The target was a cyclophilin TM1367-like domain-containing protein.

Target sequence: MEKRIRIRSGSTAVNAVLCDSATAAAVWAALPVEASASTWGDEIYFPVPVVQPLDDSAAEVVQVGDIGYWPSGKAFCIFFGPTPVSRGEEIRPASAVNIIGRVLDDARILKSVRDGDEVTIEPVP

Starting nanobody, numbered sequentially: QLQLVESGGGLVQAGGSMRLSCAASRNDDINGMGWHRQAPGKQRELVAKIFLEYTLIADSVKGRFTISRDNTKNTVYLQMNSLKVEDTAVYYCAAPDSDPLGFYWGQGTQVTVSS

Predicted structure:
């Protein structure tokens, strides 16, 4: 089953899909989530009520539109470009994240999200 | 709920130095804690942020400001050197937290740089 979600902040929204991992399943089970965004270069992240360790999907370099889970911050992460720790054009989280999904739309529209902006994640029927 | 308390602001002459402190009410490490500032008539801007062992310093203050953390006191510091009149602003400590989920702001501390 494809777990589709909608991520919204203000007038900005993207559709995404979660994968089948245990981490992704835990995030899915916690939906809907309402949180306040934090930024880290071309990444937004925010805590979710999910506790999971790194798994076999753990990545230190990711792609535009990847959705990660960062265990240290219990955070849902969305990547849409380089972060402050990236080298060249790579997209590098501050530390490894589980890959839990992917944005289906143009993730770069999330560049408009600022620190403190409300973000919601809802399942899509 | 996370509470953030700034201290250390005040009046300083151009070329001087000042250190701001922000104490968090929770003992856990908080990643993404940092400083924003708002000058009169301007939008709030990020000044510095600390995330794990990494720091981000805004281009406008790079080389003059540094950010550090004392985990034993649950406190983040902004060291401001070579202050300029354009650094005059209210400085806000800010951090994300998960209990409850949110992005939290301190009350702000005024920094005024006189020529």
């Amino acid at each position: 089953m494809e777990k589709r979600i909608r991520i919204r902040s203000g007038s900005t929204a993207v559709n995404a899909v979660l994968c089948d991992s245990a981490t992704a399943a835990a995030v899915w089970a916690a939906l809907p989530v309402e949180a306040s965004a934090s930024t880290w270069g071309d990444e937004i992240y925010f805590p979710v009520p999910v506790v999971q360790p790194l798994d076999d999907s753990a990545a230190e370099v990711v792609q535009v539109g990847d959705i990660g889970y960062w265990p240290s911050g219990k955070a849902f992460c969305i990547f849409f470009g380089p972060t402050p720790v990236s080298r060249g054009e790579e997209i590098r989280p501050a530390s490894a994240v589980n890959i839990i999904g992917r944005v289906l739309d143009d993730a770069r529209i999330l560049k408009s999200v600022r620190d403190g902006d409300e973000v919601t994640i809802e399942p899509v029927p | 709920q996370l509470q953030l308390v700034e201290s250390g602001g005040g009046l300083v002459q151009a070329g001087g130095s000042m250190r701001l402190s922000c104490a968090a009410s929770r003992n856990d490490d908080i990643n993404g804690m940092g400083w924003h500032r708002q000058a009169p008539g301007k939008q709030r801007e990020l000044v510095a942020k600390i995330f794990l062992e990494y720091t981000l310093i805004a281009d406008s203050v790079k080389g003059r400001f540094t950010i550090s953390r004392d985990n034993t006191k649950n406190t983040v510091y902004l060291q401001m050197n070579s202050l300029k009149v354009e650094d005059t602003a209210v400085y806000y400590c800010a951090a994300p937290d998960s209990d409850p989920l949110g992005f939290y702001w301190g009350q702000g501390t005024q920094v005024t740089v006189s020529s």

All structures, and whether each mutation strengthened or weakened binding, were predicted by computation and were not checked by measurement.

Trial 1 made Phe51→Ser in CDR2, where the ring had packed against the target's Trp40, Tyr45, Trp70 and Ala94. Computed binding went down sharply. The variant could not be placed reliably on the target; a small polar serine probably left this aromatic pocket unfilled.

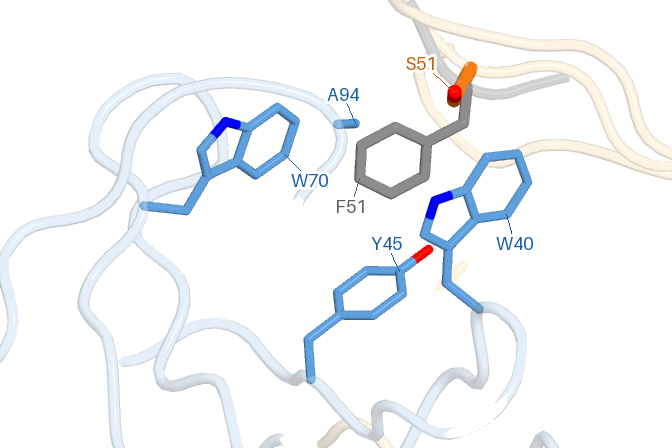
Phe51→Ser laid onto the earlier pose, with the old side chain gray, the new one orange, and target Trp40, Tyr45, Trp70 and Ala94 blue. These views use one predicted model apiece and draw its polar contacts as dashes; a bond that most other predictions lack is treated as absent in the text.

Trial 2, again from the starting design, tested Tyr54→Gly at a CDR2 residue lying against target Trp40, Val85 and Ala94. Predicted binding was much weaker, and no dependable complex emerged. Glycine removed the side chain covering that hydrophobic patch and may also have loosened the loop.

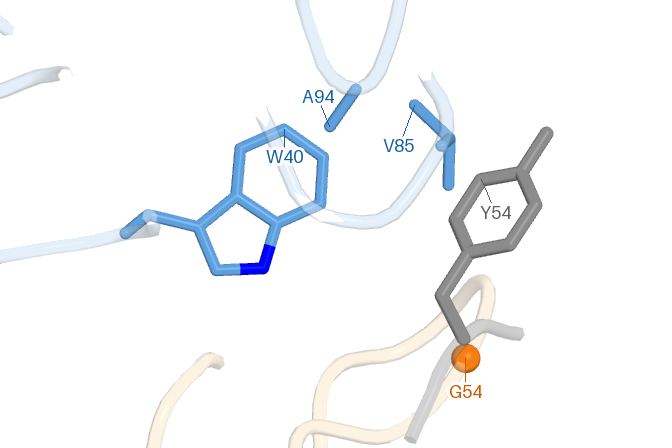
Tyr54→Gly beside target Trp40, Val85 and Ala94.

Trial 3 replaced the same ring, over the same patch, through Tyr54→Met. Computed binding went down, though less than with glycine. The new contacts were uncertain, but a flexible hydrophobic chain plausibly recovered only part of the flat ring's packing.

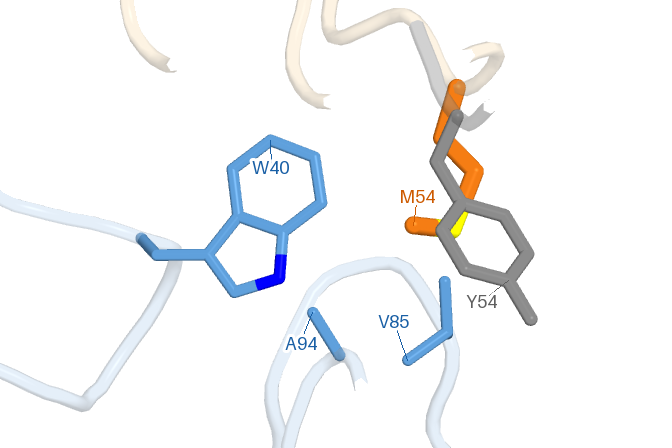
Tyr54→Met beside target Trp40, Val85 and Ala94.

Trial 4 was Lys49→Gln in CDR2. The lysine had formed a salt bridge with target Asp115, hydrogen-bonded to the backbone of Thr39 and rested on Trp40. Predicted binding was far weaker, with the binder's position left unresolved. Glutamine is shorter and neutral, so losing the salt bridge was a likely cause.

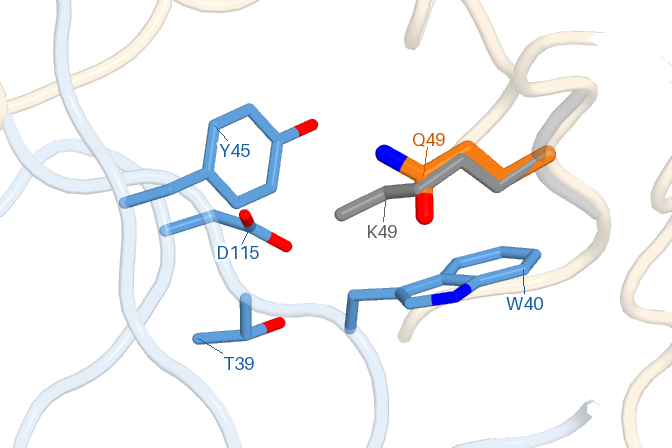
Lys49→Gln laid onto the earlier pose, with target Thr39, Trp40, Tyr45 and Asp115.

In trial 5, Tyr54→Phe removed the hydroxyl from the ring touching target Trp40, Val85 and Ala94. Computed binding was essentially unchanged, and tyrosine was retained. Phenylalanine made the same contacts. Together with the glycine and methionine results, this suggested that the ring mattered and the hydroxyl added little.

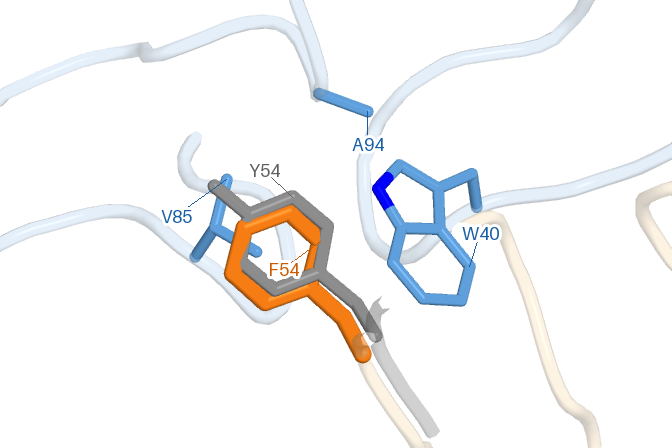
Tyr54→Phe beside target Trp40, Val85 and Ala94.

Trial 6 introduced Phe103→Val in CDR3. The phenylalanine had lain against target Asp115 and Gly116 while its backbone hydrogen-bonded to Ser36. Computed binding dropped steeply. No trustworthy arrangement was found, but valine was probably too short to cover the flat surface that a glycine offers a ring.

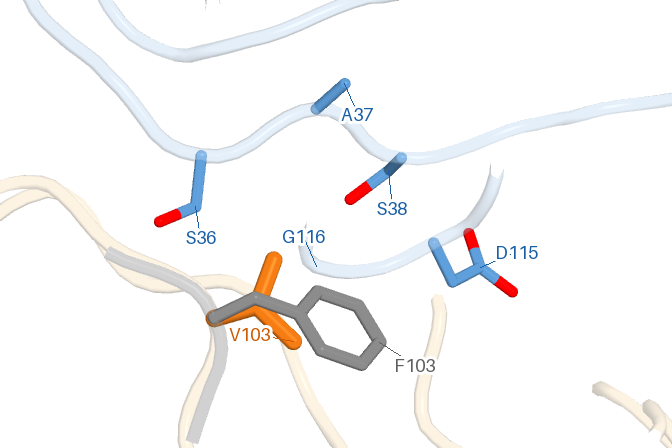
Phe103→Val with target Ser36, Ala37, Ser38, Asp115 and Gly116.

Trial 7 made Asn31→Ile in CDR1, at a residue touching target Trp70. Predicted binding was weaker, and the isoleucine's contacts could not be established. A neighboring tryptophan did not guarantee a gain from hydrophobicity; the loop may have preferred asparagine's polarity or shape.

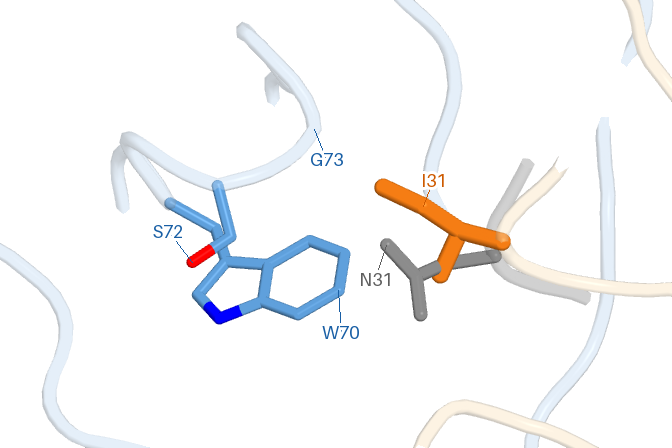
Asn31→Ile near target Trp70, Ser72 and Gly73.

The mutation in trial 8 was Leu52→Ile, where the CDR2 leucine had met target Trp70 and Ala94. Computed binding went down a long way, leaving no credible model of the complex. As the two residues are isomers, shape was the likely issue: branching next to the backbone may have disturbed the loop or its fit.

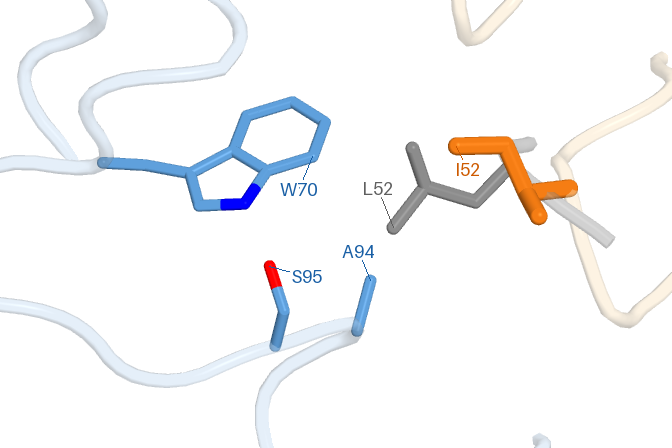
Leu52→Ile near target Trp70, Ala94 and Ser95.

Trial 9 tried Phe51→Glu at the ring seated among target Trp40, Tyr45, Trp70 and Ala94. Predicted binding was much weaker, and the binding geometry was uncertain. Like serine, glutamate presumably forfeited the aromatic packing, and burying its charge would have carried a further cost.

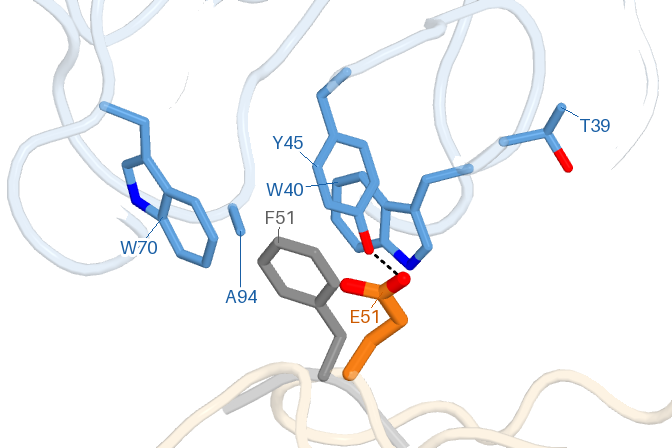
Phe51→Glu laid onto the earlier pose, with target Thr39, Trp40, Tyr45, Trp70 and Ala94.

Trial 10 applied Leu56→Tyr to a CDR2 residue in contact with target Trp40 and Pro84. Computed binding stayed about level, so leucine remained. Tyrosine kept the Pro84 contact but not the one with Trp40, suggesting a position with room for a larger side chain and little reward for it.

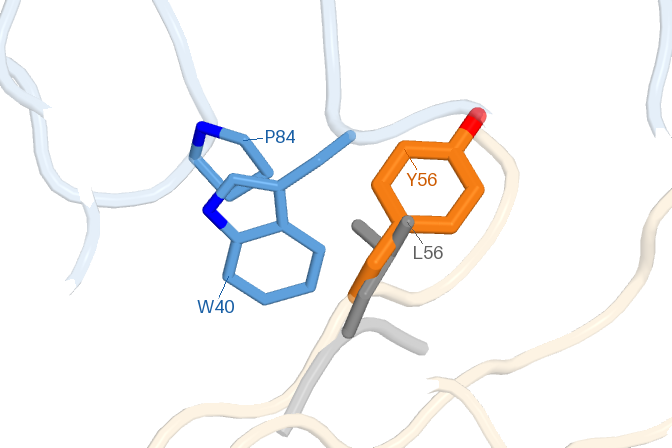
Leu56→Tyr beside target Trp40 and Pro84.

Trial 11 was Phe103→Ile, at the residue that covered target Asp115 and Gly116 and made a backbone hydrogen bond to Ser36. Predicted binding was far weaker, without a reliable placement. Isoleucine fared much like valine, so hydrophobicity alone seemed unable to replace the ring.

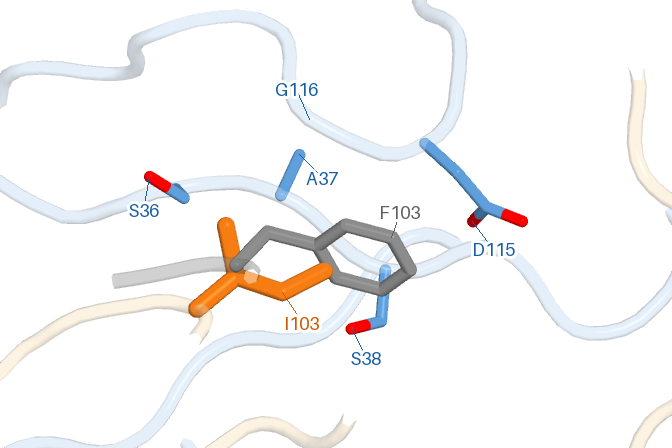
Phe103→Ile with target Ser36, Ala37, Ser38, Asp115 and Gly116.

In trial 12, Gly32→Ile added a side chain where CDR1 had only grazed target Tyr45. Computed binding went down, and the starting design was still the best design so far. The structure was too uncertain to interpret, although isoleucine may have crowded the interface.

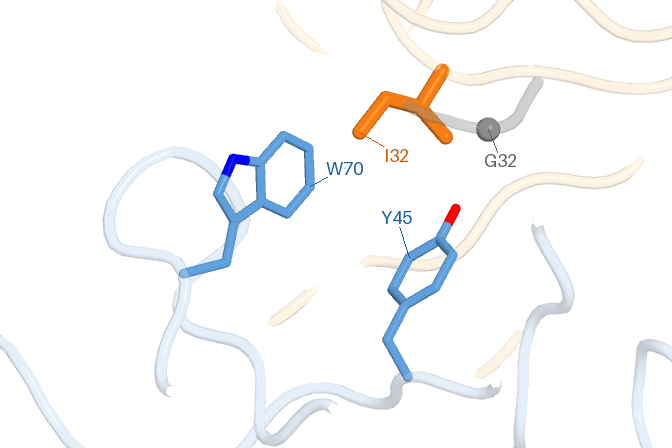
Gly32→Ile near target Tyr45 and Trp70.

Trial 13 tested Leu101→Met in CDR3, where leucine had rested on target Pro47. Computed binding went up, making this the best design so far. Methionine kept that contact and also reached target Val48 and Pro49. Its longer, unbranched chain probably followed this nonpolar loop more closely.

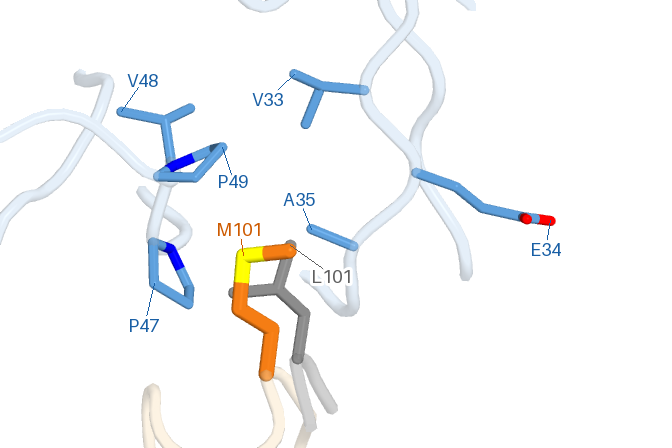
Leu101→Met with target Val33, Glu34, Ala35, Pro47, Val48 and Pro49.

Trial 14 added Lys49→Tyr to the Met101 design. There the lysine had paired with target Asp115, touched Trp40 and hydrogen-bonded to both the backbone and side chain of Thr39. Predicted binding was much weaker, and no convincing complex formed. A bulky neutral ring presumably could not reproduce that charged network.

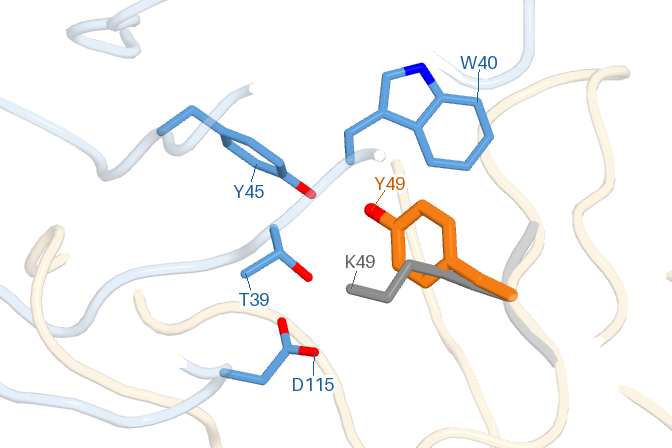
Lys49→Tyr laid onto the earlier pose, with target Thr39, Trp40, Tyr45 and Asp115.

Trial 15 made Phe103→Thr in the Met101 design, where the ring had sat against target Asp115 and Gly116. Computed binding went down. Threonine hydrogen-bonded to target Ser36 through both its backbone and side chain and still touched Gly116, but no longer Asp115. Its hydroxyl may have partly offset the missing ring, an option that valine and isoleucine lacked.

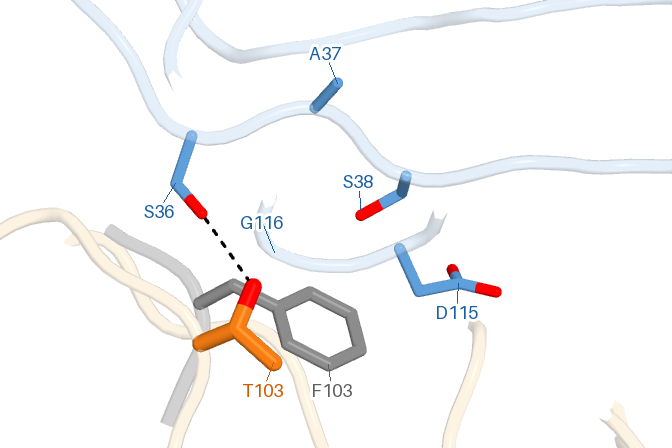
Phe103→Thr with target Ser36, Ala37, Ser38, Asp115 and Gly116.

Trial 16 introduced Lys49→Ser at the lysine engaging target Thr39, Trp40 and Asp115. Computed binding fell heavily, and the new contacts could not be assigned. Glutamine, tyrosine and serine differ widely in size, so their shared result pointed to a need for lysine's positive charge and reach.

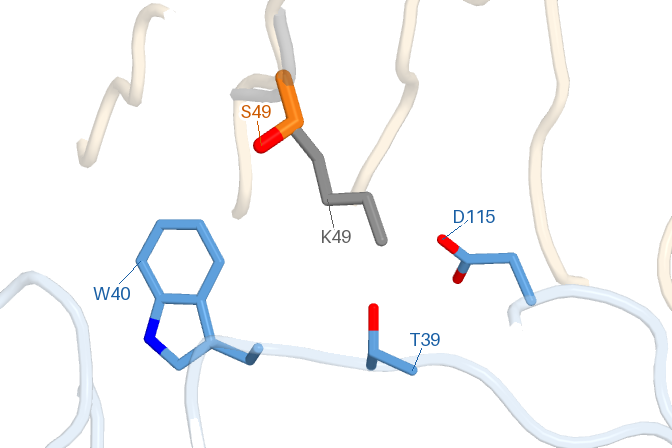
Lys49→Ser laid onto the earlier pose, with target Thr39, Trp40 and Asp115.

Trial 17 was Gly102→Lys, at a CDR3 glycine that had just brushed target Ser36. Predicted binding was stronger, and Lys102 joined Met101 in the best design so far. The lysine itself made hardly any contact, but its neighbors gained some. Binder Met101 now packed against target Ala35 and formed a backbone-to-backbone hydrogen bond with target Ser36, while binder Phe103 regained its backbone bond to that serine. The benefit was probably indirect, with the replacement of a flexible glycine settling CDR3 along the target strand.

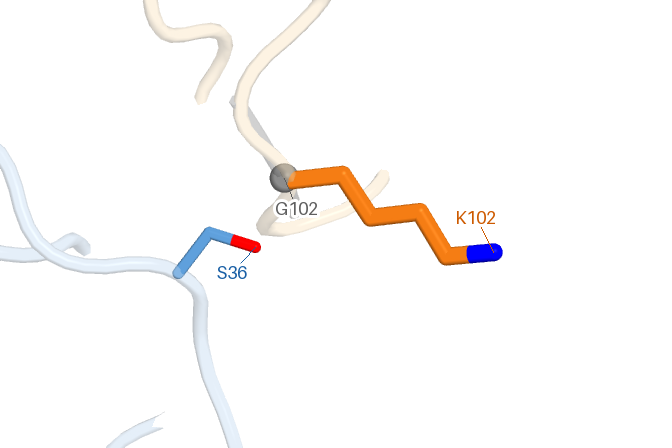
Gly102→Lys beside target Ser36.

Trial 18 added Pro96→Asp to this double mutant, whose CDR3 proline had lightly touched target Ser38 and Tyr45. Predicted binding was weaker. Aspartate packed against both residues and hydrogen-bonded to them, but contacts were lost elsewhere: binder Lys49's bond to the target Thr39 side chain, Leu52's packing with target Ala94, and Met101's backbone bond to target Ser36. Proline's rigidity may have supported a wider fit that was worth more than the new bonds.

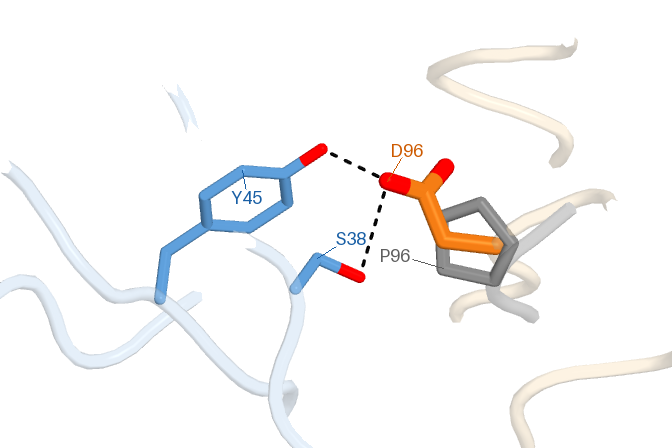
Pro96→Asp beside target Ser38 and Tyr45.

Trial 19 tested Phe103→Arg in the same double mutant, where phenylalanine had contacted target Ser38, Asp115 and Gly116 and bonded through its backbone to Ser36. Computed binding went down sharply, and the binder's orientation was uncertain. The nearby aspartate evidently did not compensate for exchanging a rigid nonpolar ring for a flexible cation.

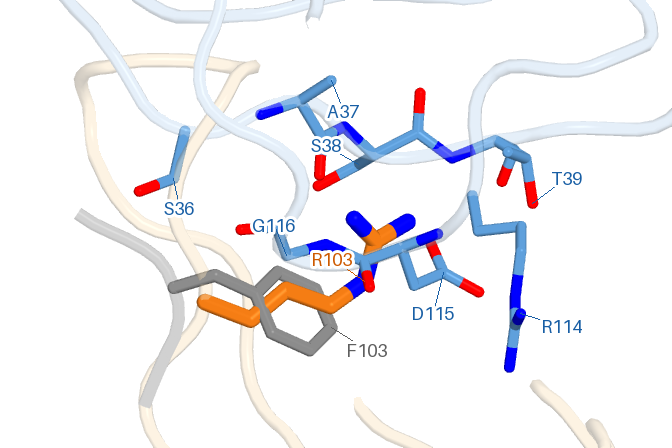
Phe103→Arg laid onto the earlier pose, with target Ser36, Ser38, Arg114, Asp115 and Gly116.

The best design overall carried Leu101→Met and Gly102→Lys. Its predicted binding was much stronger than that of the starting nanobody, with moderate confidence in the modelled interface.

Final sequence: QLQLVESGGGLVQAGGSMRLSCAASRNDDINGMGWHRQAPGKQRELVAKIFLEYTLIADSVKGRFTISRDNTKNTVYLQMNSLKVEDTAVYYCAAPDSDPMKFYWGQGTQVTVSS

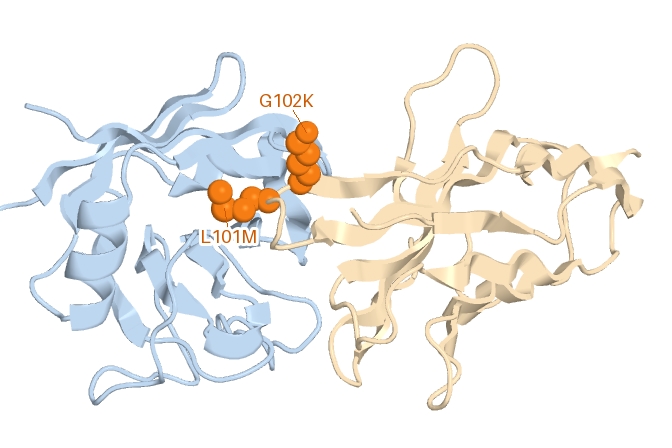
The final complex, with the target pale blue, the binder pale orange, and the Met101 and Lys102 side chains as orange spheres.

Against this target, the predictions favored a binder anchored by CDR2: Phe51 among target Trp40, Tyr45 and Trp70, leucine at 52, an aromatic ring at 54, and Lys49 reaching target Thr39 and Asp115. Binder position 56 accepted either leucine or tyrosine. In CDR3, they favored methionine at 101 along target Pro47 to Pro49, lysine over glycine at 102, apparently for better backbone pairing with target Ser36, and phenylalanine at 103 over target Asp115 and Gly116. They disfavored neutral replacements for Lys49, nonaromatic residues at binder positions 51, 54 and 103, isoleucine at 31, 32 or 52, and trading Pro96 for local hydrogen bonds at the expense of the surrounding fit.